The surface of the bacterial DUF559 domain-containing protein that this binder covers is formed by helices, a short stretch of strand and the neighbouring loops. The binder is a 68-residue minibinder with three helices.

Target sequence: MRYRRIRGTTPEIEAAARRLRANLTPAEATLWEALKGKQLDGFKFRCQHPVEQFILDFYCPSYKLVVEIDGEIHRDRQEYDQARTEKLETLGYRVIRFSNDEVIHNLGDVLERIRAQLRSP

Starting binder sequence: MSEEEKKELAAFILKLSRKYGFSKEETKRALKVAESGFPKYKNLDAILAWANNYFQVIYEYRQKKKKQ

Predicted complex (target, then binder):
Amino acid sequence: MRYRRIRGTTPEIEAAARRLRANLTPAEATLWEALKGKQLDGFKFRCQHPVEQFILDFYCPSYKLVVEIDGEIHRDRQEYDQARTEKLETLGYRVIRFSNDEVIHNLGDVLERIRAQLRSP
Amino acid sequence: MSEEEKKELAAFILKLSRKYGFSKEETKRALKVAESGFPKYKNLDAILAWANNYFQVIYEYRQKKKKQ
Repeated sequence: MRYRRIRGTTPEIEAAARRLRANLTPAEATLWEALKGKQLDGFKFRCQHPVEQFILDFYCPSYKLVVEIDGEIHRDRQEYDQARTEKLETLGYRVIRFSNDEVIHNLGDVLERIRAQLRSP
Repeated sequence: MSEEEKKELAAFILKLSRKYGFSKEETKRALKVAESGFPKYKNLDAILAWANNYFQVIYEYRQKKKKQ
């Protein structure tokens, strides 16, 4: 029975996070190159960070800021994305989302919008 | 992902859909979302774990809305 292997345990989520870090999408790689090494105003970000049963695209611990890159905008994902955001906010996280296109073609604006979140205590 | 792995994912999604009481249209939606995430995860076990989370999170969200 598959429920024993995939019950969403911490080891399984951590393994998934490691695999994701090894295989970033182009947009994820683009943003990570700009965030890694405290490049954005000295703030530390982590990529593909596991929290509970979620894997966060990018996470800044100092502000509990989650930065998510949404894939193709589908009506099919709207409820899930809203449910995910509400759950994370209930846990005390702030969530800001960008499309792949914004990251690839408007990285400067993406970074300024992230920076604005970091200036807001 | 192999054709065999794709079939295993679909079967798992159908099982979860029945468990959480999703309609046929919602089941198709869940499969579509899972398939769009497949290149990102690169591993069947990771995708299956994600699928389980997907249904649980939506189910909890809907139950919360019903109480409001």

All structures and outcomes here come from computed predictions, not from measurements of binding. Each round edits the best design so far, called the parent. Edited positions always belong to the binder.

Round 1. What does Glu8→Ser + Leu48→Met do to the starting design?

Result: Predicted affinity is about the same. The edits lie in helices 1 and 3, and neither design can be placed reliably on the target, so there are no trustworthy contacts to compare. The starting design remains the parent.

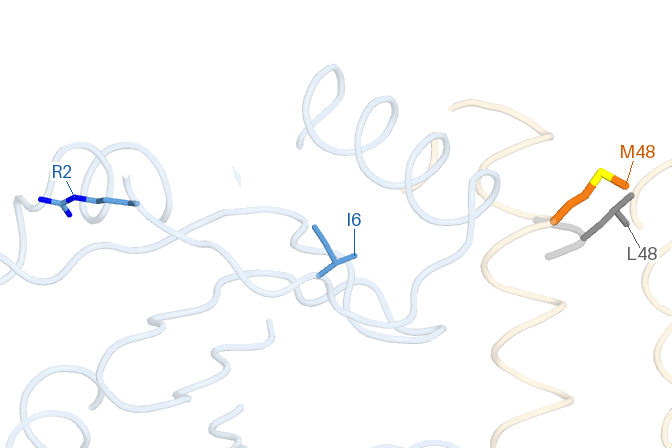
Leu48→Met is shown with target Arg2 and Ile6, with the old side chain gray, the new one orange and target residues blue, as in every close-up. Dashes in these pictures mark polar contacts in a single prediction; the text follows the consensus of the predictions, so the two can differ.

Round 2. How does Lys40→Tyr + Lys64→Thr fare?

Result: The variant is predicted to bind worse and is dropped. It gives up positive charges in a loop and in helix 3, but its position on the target is too uncertain to explain the loss.

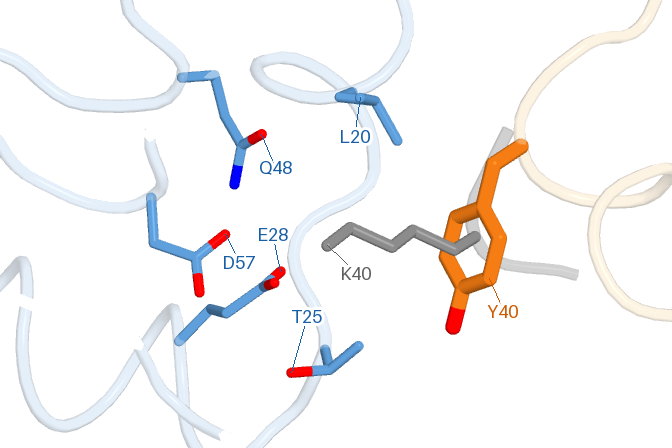
Lys40→Tyr is shown with target Leu20, Thr25, Glu28 and Asp57.

Round 3. What follows from Asp45→Asn + Ala49→Leu + Glu60→Tyr + Tyr61→Arg?

Result: The modelled interaction gets weaker, so the parent stays. These edits make helix 3 more positive, yet no dependable binding arrangement emerges, and none can be blamed individually.

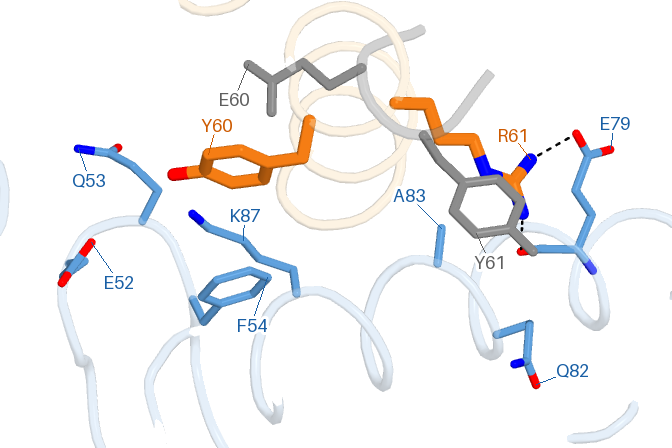
Glu60→Tyr + Tyr61→Arg is shown with target residues including Phe54, Glu79 and Lys87.

Round 4. What about Lys32→Glu + Tyr54→His?

Result: Predicted affinity is lower, and the pair is discarded. One edit reverses a charge in helix 2 and the other shrinks a ring in helix 3. The placement is still unresolved, so contacts offer no explanation.

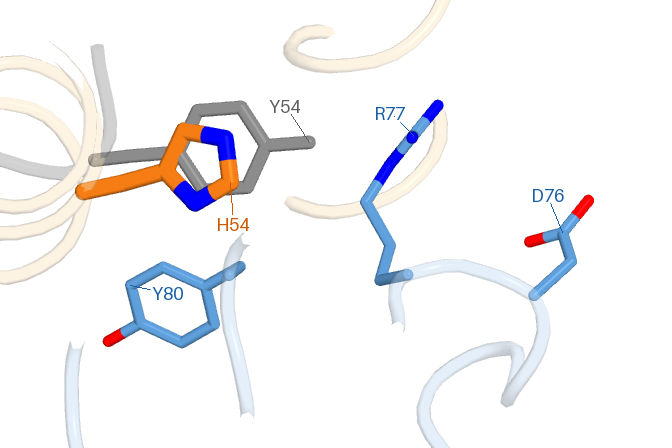
Tyr54→His is shown with target Asp76, Arg77 and Tyr80.

Round 5. What does Glu8→Leu do alone?

Result: This design is predicted to bind worse and is set aside. A hydrophobic side chain replaces an acid in helix 1, again with no reliable complex to interpret.

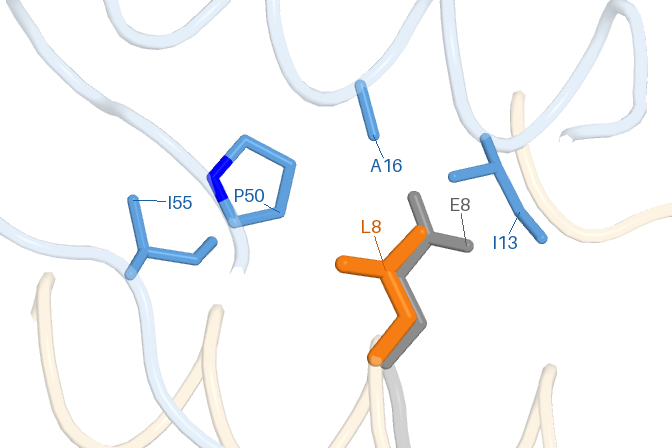
Glu8→Leu is shown with target Ile13, Ala16, Pro50 and Ile55, the old binder overlaid on the new pose.

Round 6. What does Ala46→Asp do alone?

Result: The modelled interaction gets much stronger, and this variant becomes the parent. The previously unplaced binder now has a defined position. Its Asp46, in helix 3, rests against target Ala16 and forms a salt bridge with target Arg19. Alanine cannot pair with a positive charge, so the new carboxylate plausibly anchors the binder to this target helix.

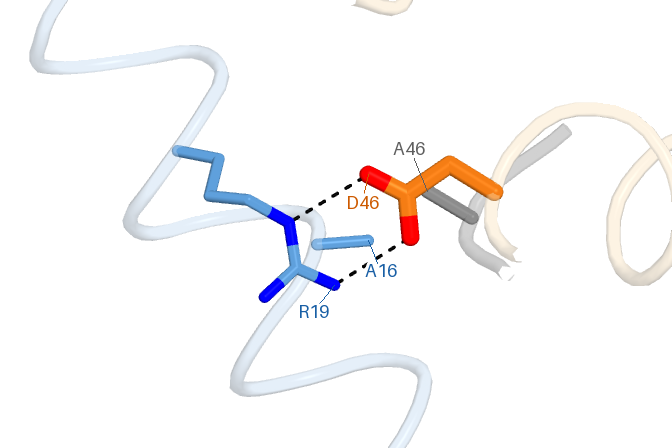
Ala46→Asp is shown with target Ala16 and Arg19.

Round 7. How does Asp46→Glu + Asn53→Val + Val57→Leu + Tyr61→Phe compare with the parent?

Result: Predicted affinity is lower, and these helix 3 edits are dropped. Binder Glu46 keeps the salt bridge to target Arg19, and Phe61 keeps the tyrosine's packing partners. Binder Leu57 still meets target Phe54 and Tyr80 but trades Ala83 for Arg84 and Lys87. Binder Val53 touches target Gln53 but cannot make asparagine's hydrogen bond to its backbone. That loss is a possible cause, though it is not isolated here.

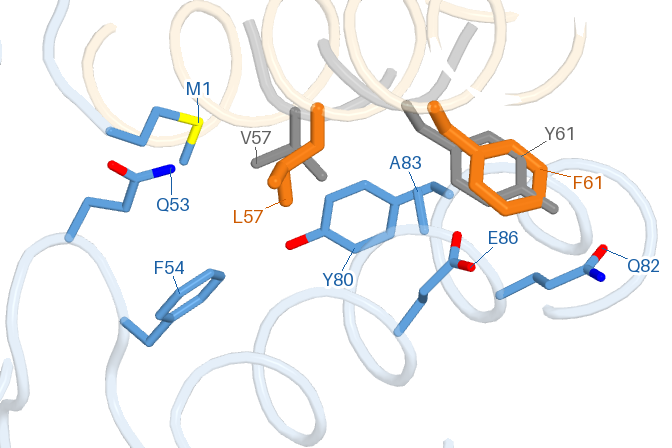
Val57→Leu + Tyr61→Phe is shown with target residues including Phe54, Tyr80, Ala83 and Glu86.

Round 8. What happens with Gly37→Gln + Trp50→Ser?

Result: The variant is predicted to bind far worse and is rejected. In the parent, Gly37 in helix 2 has no lasting target contact, and Trp50 in helix 3 only grazes target Arg77 and Tyr80. The variant loses its defined placement altogether, which such marginal contacts do not explain.

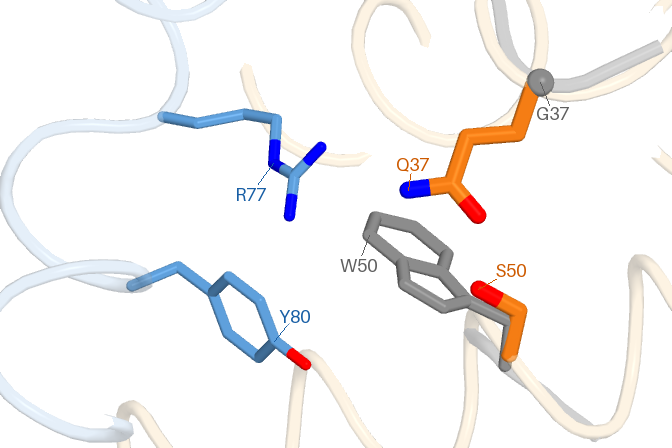
Gly37→Gln + Trp50→Ser is shown with target Arg77 and Tyr80, the variant overlaid on the parent's pose.

Round 9. Where does Ser36→Asn + Tyr54→His + Val57→Leu + Lys65→Leu lead?

Result: The modelled interaction gets weaker, leaving the parent unchanged. In binder helix 2, position 36 loses target Ile73 and the unedited Val33 loses target Arg77. In helix 3, position 65 gives up a light touch on target Glu86, His54 still meets target Tyr80, and Leu57 adds target Arg84 and Lys87. The losses may outweigh leucine's extra reach, but the edits cannot be separated.

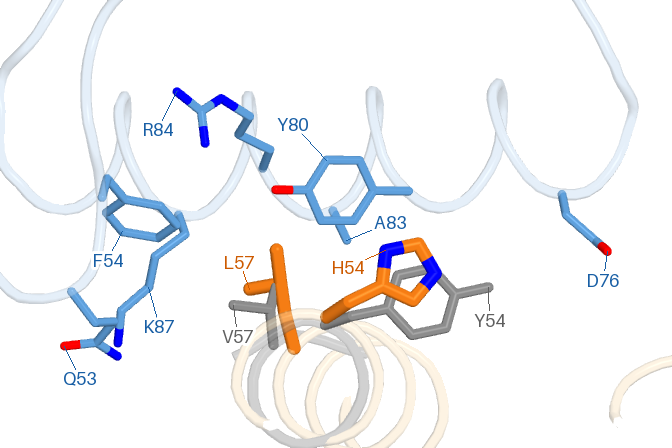
Tyr54→His + Val57→Leu is shown with target residues including Phe54, Tyr80, Arg84 and Lys87.

Round 10. What is the effect of Ser36→Tyr?

Result: Predicted affinity is essentially unchanged, so serine stays. Both side chains lie against target Ile73, suggesting that the ring adds little there. A salt bridge appears between binder Lys64 and target Glu86 without a clear overall benefit.

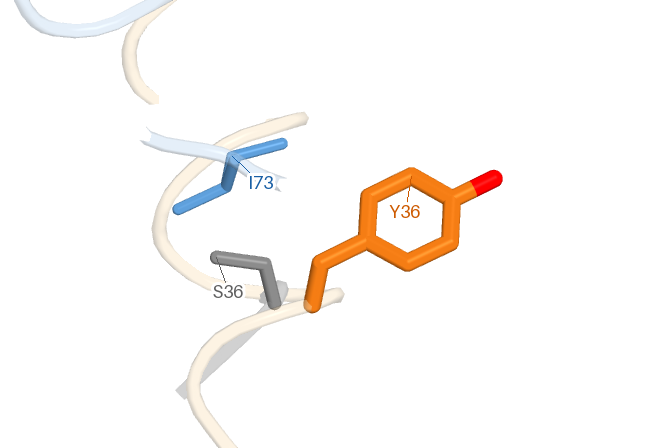
Ser36→Tyr is shown with target Ile73.

Round 11. How does Lys32→Arg + Lys40→Arg + Ala49→Leu + Lys67→Gln fare?

Result: Predicted affinity is higher, and all four edits enter the parent. In the binder's loop, Arg40 keeps lysine's contact with target Leu20 and salt bridge to Glu28, but loses the bridge to Asp57. It gains packing against target Thr25 and hydrogen bonds to the backbone of Leu20 and Asn23, which suits arginine's broad, donor-rich tip.

Binder Leu49 reaches target Glu12 and Ile13, where alanine made no lasting contact. Binder Arg32 keeps the salt bridge to target Asp76 but loses packing against it and Ile73, while position 67 stays out of the interface. Arg40 and Leu49 look the likeliest contributors, although neither is tested alone, and Leu49 was also part of the rejected set in round 3.

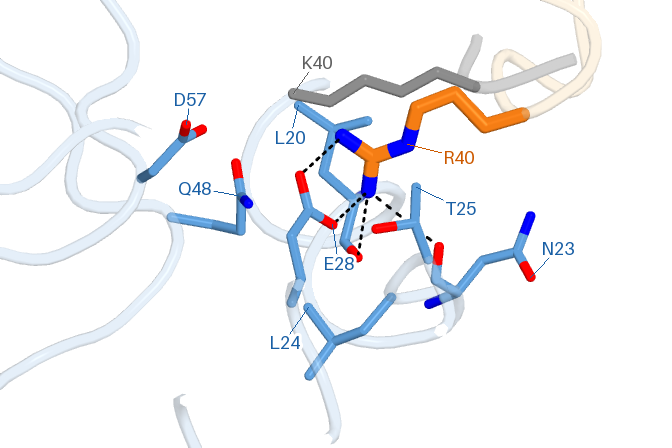
Lys40→Arg is shown with target residues including Leu20, Asn23, Thr25, Glu28 and Asp57.

Round 12. What comes of Arg32→Tyr + Tyr61→Asn?

Result: The modelled interaction gets much weaker, and the parent is retained. Binder Arg32 had paired with target Asp76, while Tyr61 lay along target Glu79, Gln82, Ala83 and Glu86 and hydrogen-bonded to Gln82. The variant cannot be placed with confidence. Losing the charge, the broad ring or both could be responsible.

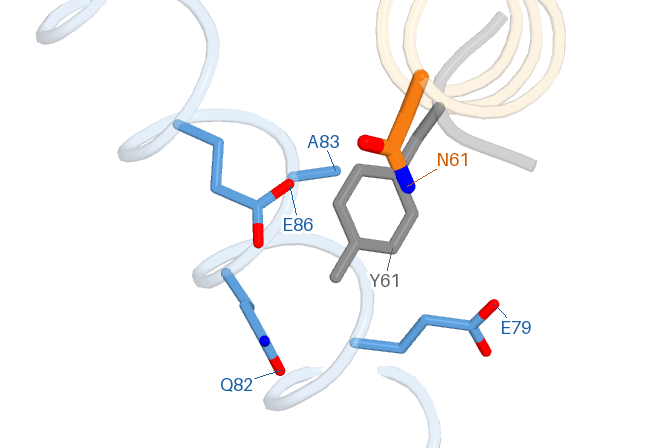
Tyr61→Asn is shown with target Glu79, Gln82, Ala83 and Glu86.

Round 13. What does Asn53→Arg do?

Result: Predicted affinity is far lower, so asparagine stays. Binder Asn53 had nestled against target Gln53 and hydrogen-bonded to its backbone, whereas the variant has no reliable placement. Arginine can donate hydrogen bonds too, but is longer and charged. Taken with valine in round 7, this suggests a need for a compact polar side chain.

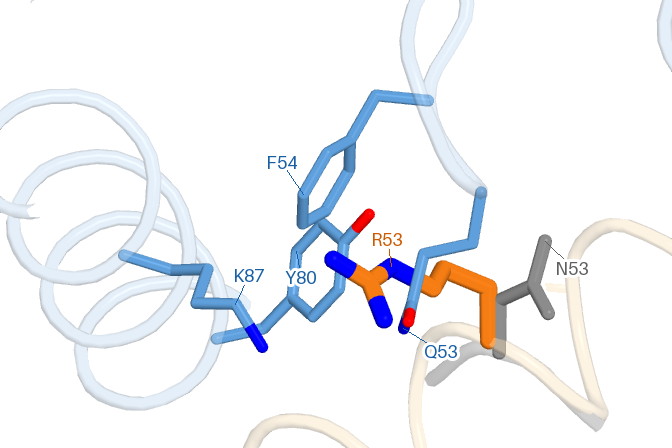
Asn53→Arg is shown with target Gln53, Phe54, Tyr80 and Lys87, the variant overlaid on the parent's pose.

Round 14. What happens with Gly37→Gln + Trp50→Ser on the current parent?

Result: The design is predicted to bind better and becomes the parent. Binder Gln37 brushes target Arg77, where glycine had no lasting contact, and Ser50 gives up tryptophan's faint contact with target Tyr80. Elsewhere, binder Asn53 gains a hydrogen bond to target Tyr80, and binder Lys42 loses contact with target Asn23.

Removing the bulky ring may let the new bond form. However, the same pair sharply lowered predicted affinity in round 8, so its benefit evidently depends on the edits from round 11, which may hold the binder in place.

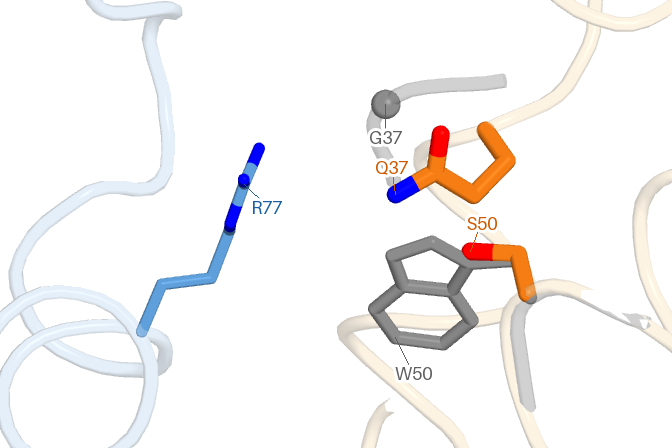
Gly37→Gln + Trp50→Ser is shown with target Arg77, the old binder overlaid on the new pose.

Round 15. How does Ala34→Ser + Ile58→Val compare?

Result: The modelled interaction gets weaker, and neither edit is kept. Position 34 in helix 2 has no lasting target contact in either form. The smaller Val58 in helix 3 still touches target Tyr80, but binder Asn53 loses its hydrogen bond to that tyrosine. A shift in packing around the ring could be the cause.

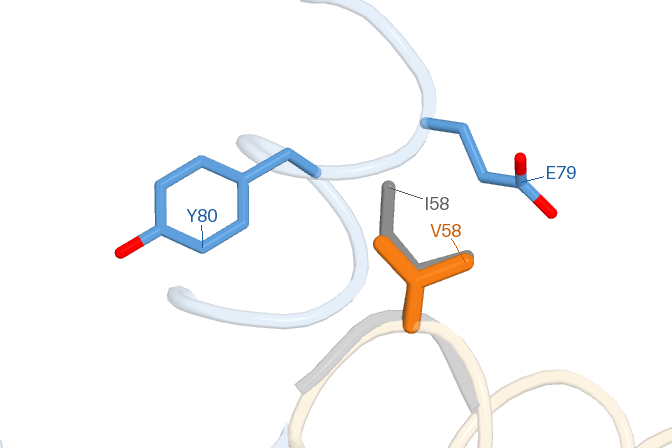
Ile58→Val is shown with target Glu79 and Tyr80.

Round 16. What about Glu26→Asp + Tyr41→Leu?

Result: Predicted affinity stays about level, and the parent stands. In helix 2, the shorter Asp26 avoids glutamate's close approach to the like-charged target Glu79, with no evident gain for the pair. In the loop, Leu41 meets target Leu20 as tyrosine did, suggesting that either supplies enough hydrophobic surface.

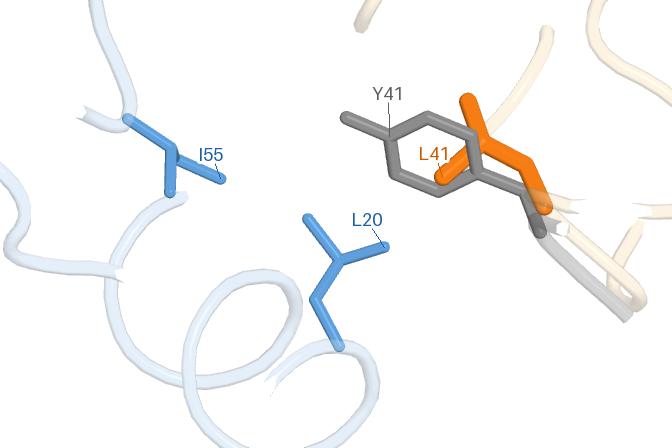
Tyr41→Leu is shown with target Leu20 and Ile55.

The best design overall comes from round 14 and carries Lys32→Arg + Gly37→Gln + Lys40→Arg + Ala46→Asp + Ala49→Leu + Trp50→Ser + Lys67→Gln. Its interface is modelled with confidence, and it is predicted to bind far better than the starting design.

Final binder sequence: MSEEEKKELAAFILKLSRKYGFSKEETKRALRVAESQFPRYKNLDDILLSANNYFQVIYEYRQKKKQQ

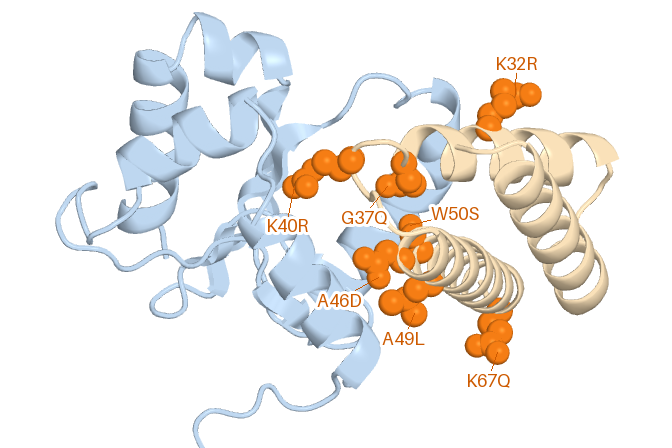
The whole final complex is shown with the target pale blue, the binder pale orange and side chains that differ from the start as orange spheres.

Against this target, the predictions favor well-placed complementary charges. The clearest case is binder Asp46 opposite target Arg19. The final model also pairs binder Arg32 with target Asp76, and binder Arg40 with target Glu28 and the Asn23 backbone. Binder Glu60, Arg62 and Lys65 meet target Lys87, Glu79 and Glu86 respectively, though these pairs are not tested individually.

The favored design also packs hydrophobic and aromatic side chains against the target's helices. Binder Leu49 covers target Glu12 and Ile13, and either tyrosine or leucine at binder position 41 serves against target Leu20. Binder Tyr54, Val57 and Ile58 gather around target Tyr80, with binder Tyr61 along the same target helix. Beside them, the predictions favor a compact polar Asn53 on the binder, bonding to the target's Gln53 backbone and Tyr80.

They disfavor arginine at binder position 53 and the joint loss of Arg32's charge and Tyr61's ring. Leu57, His54 and Val58 warrant caution, although each appears only alongside other edits. Gln37 with Ser50 is favored only once the round 11 edits are present, and is best avoided without them.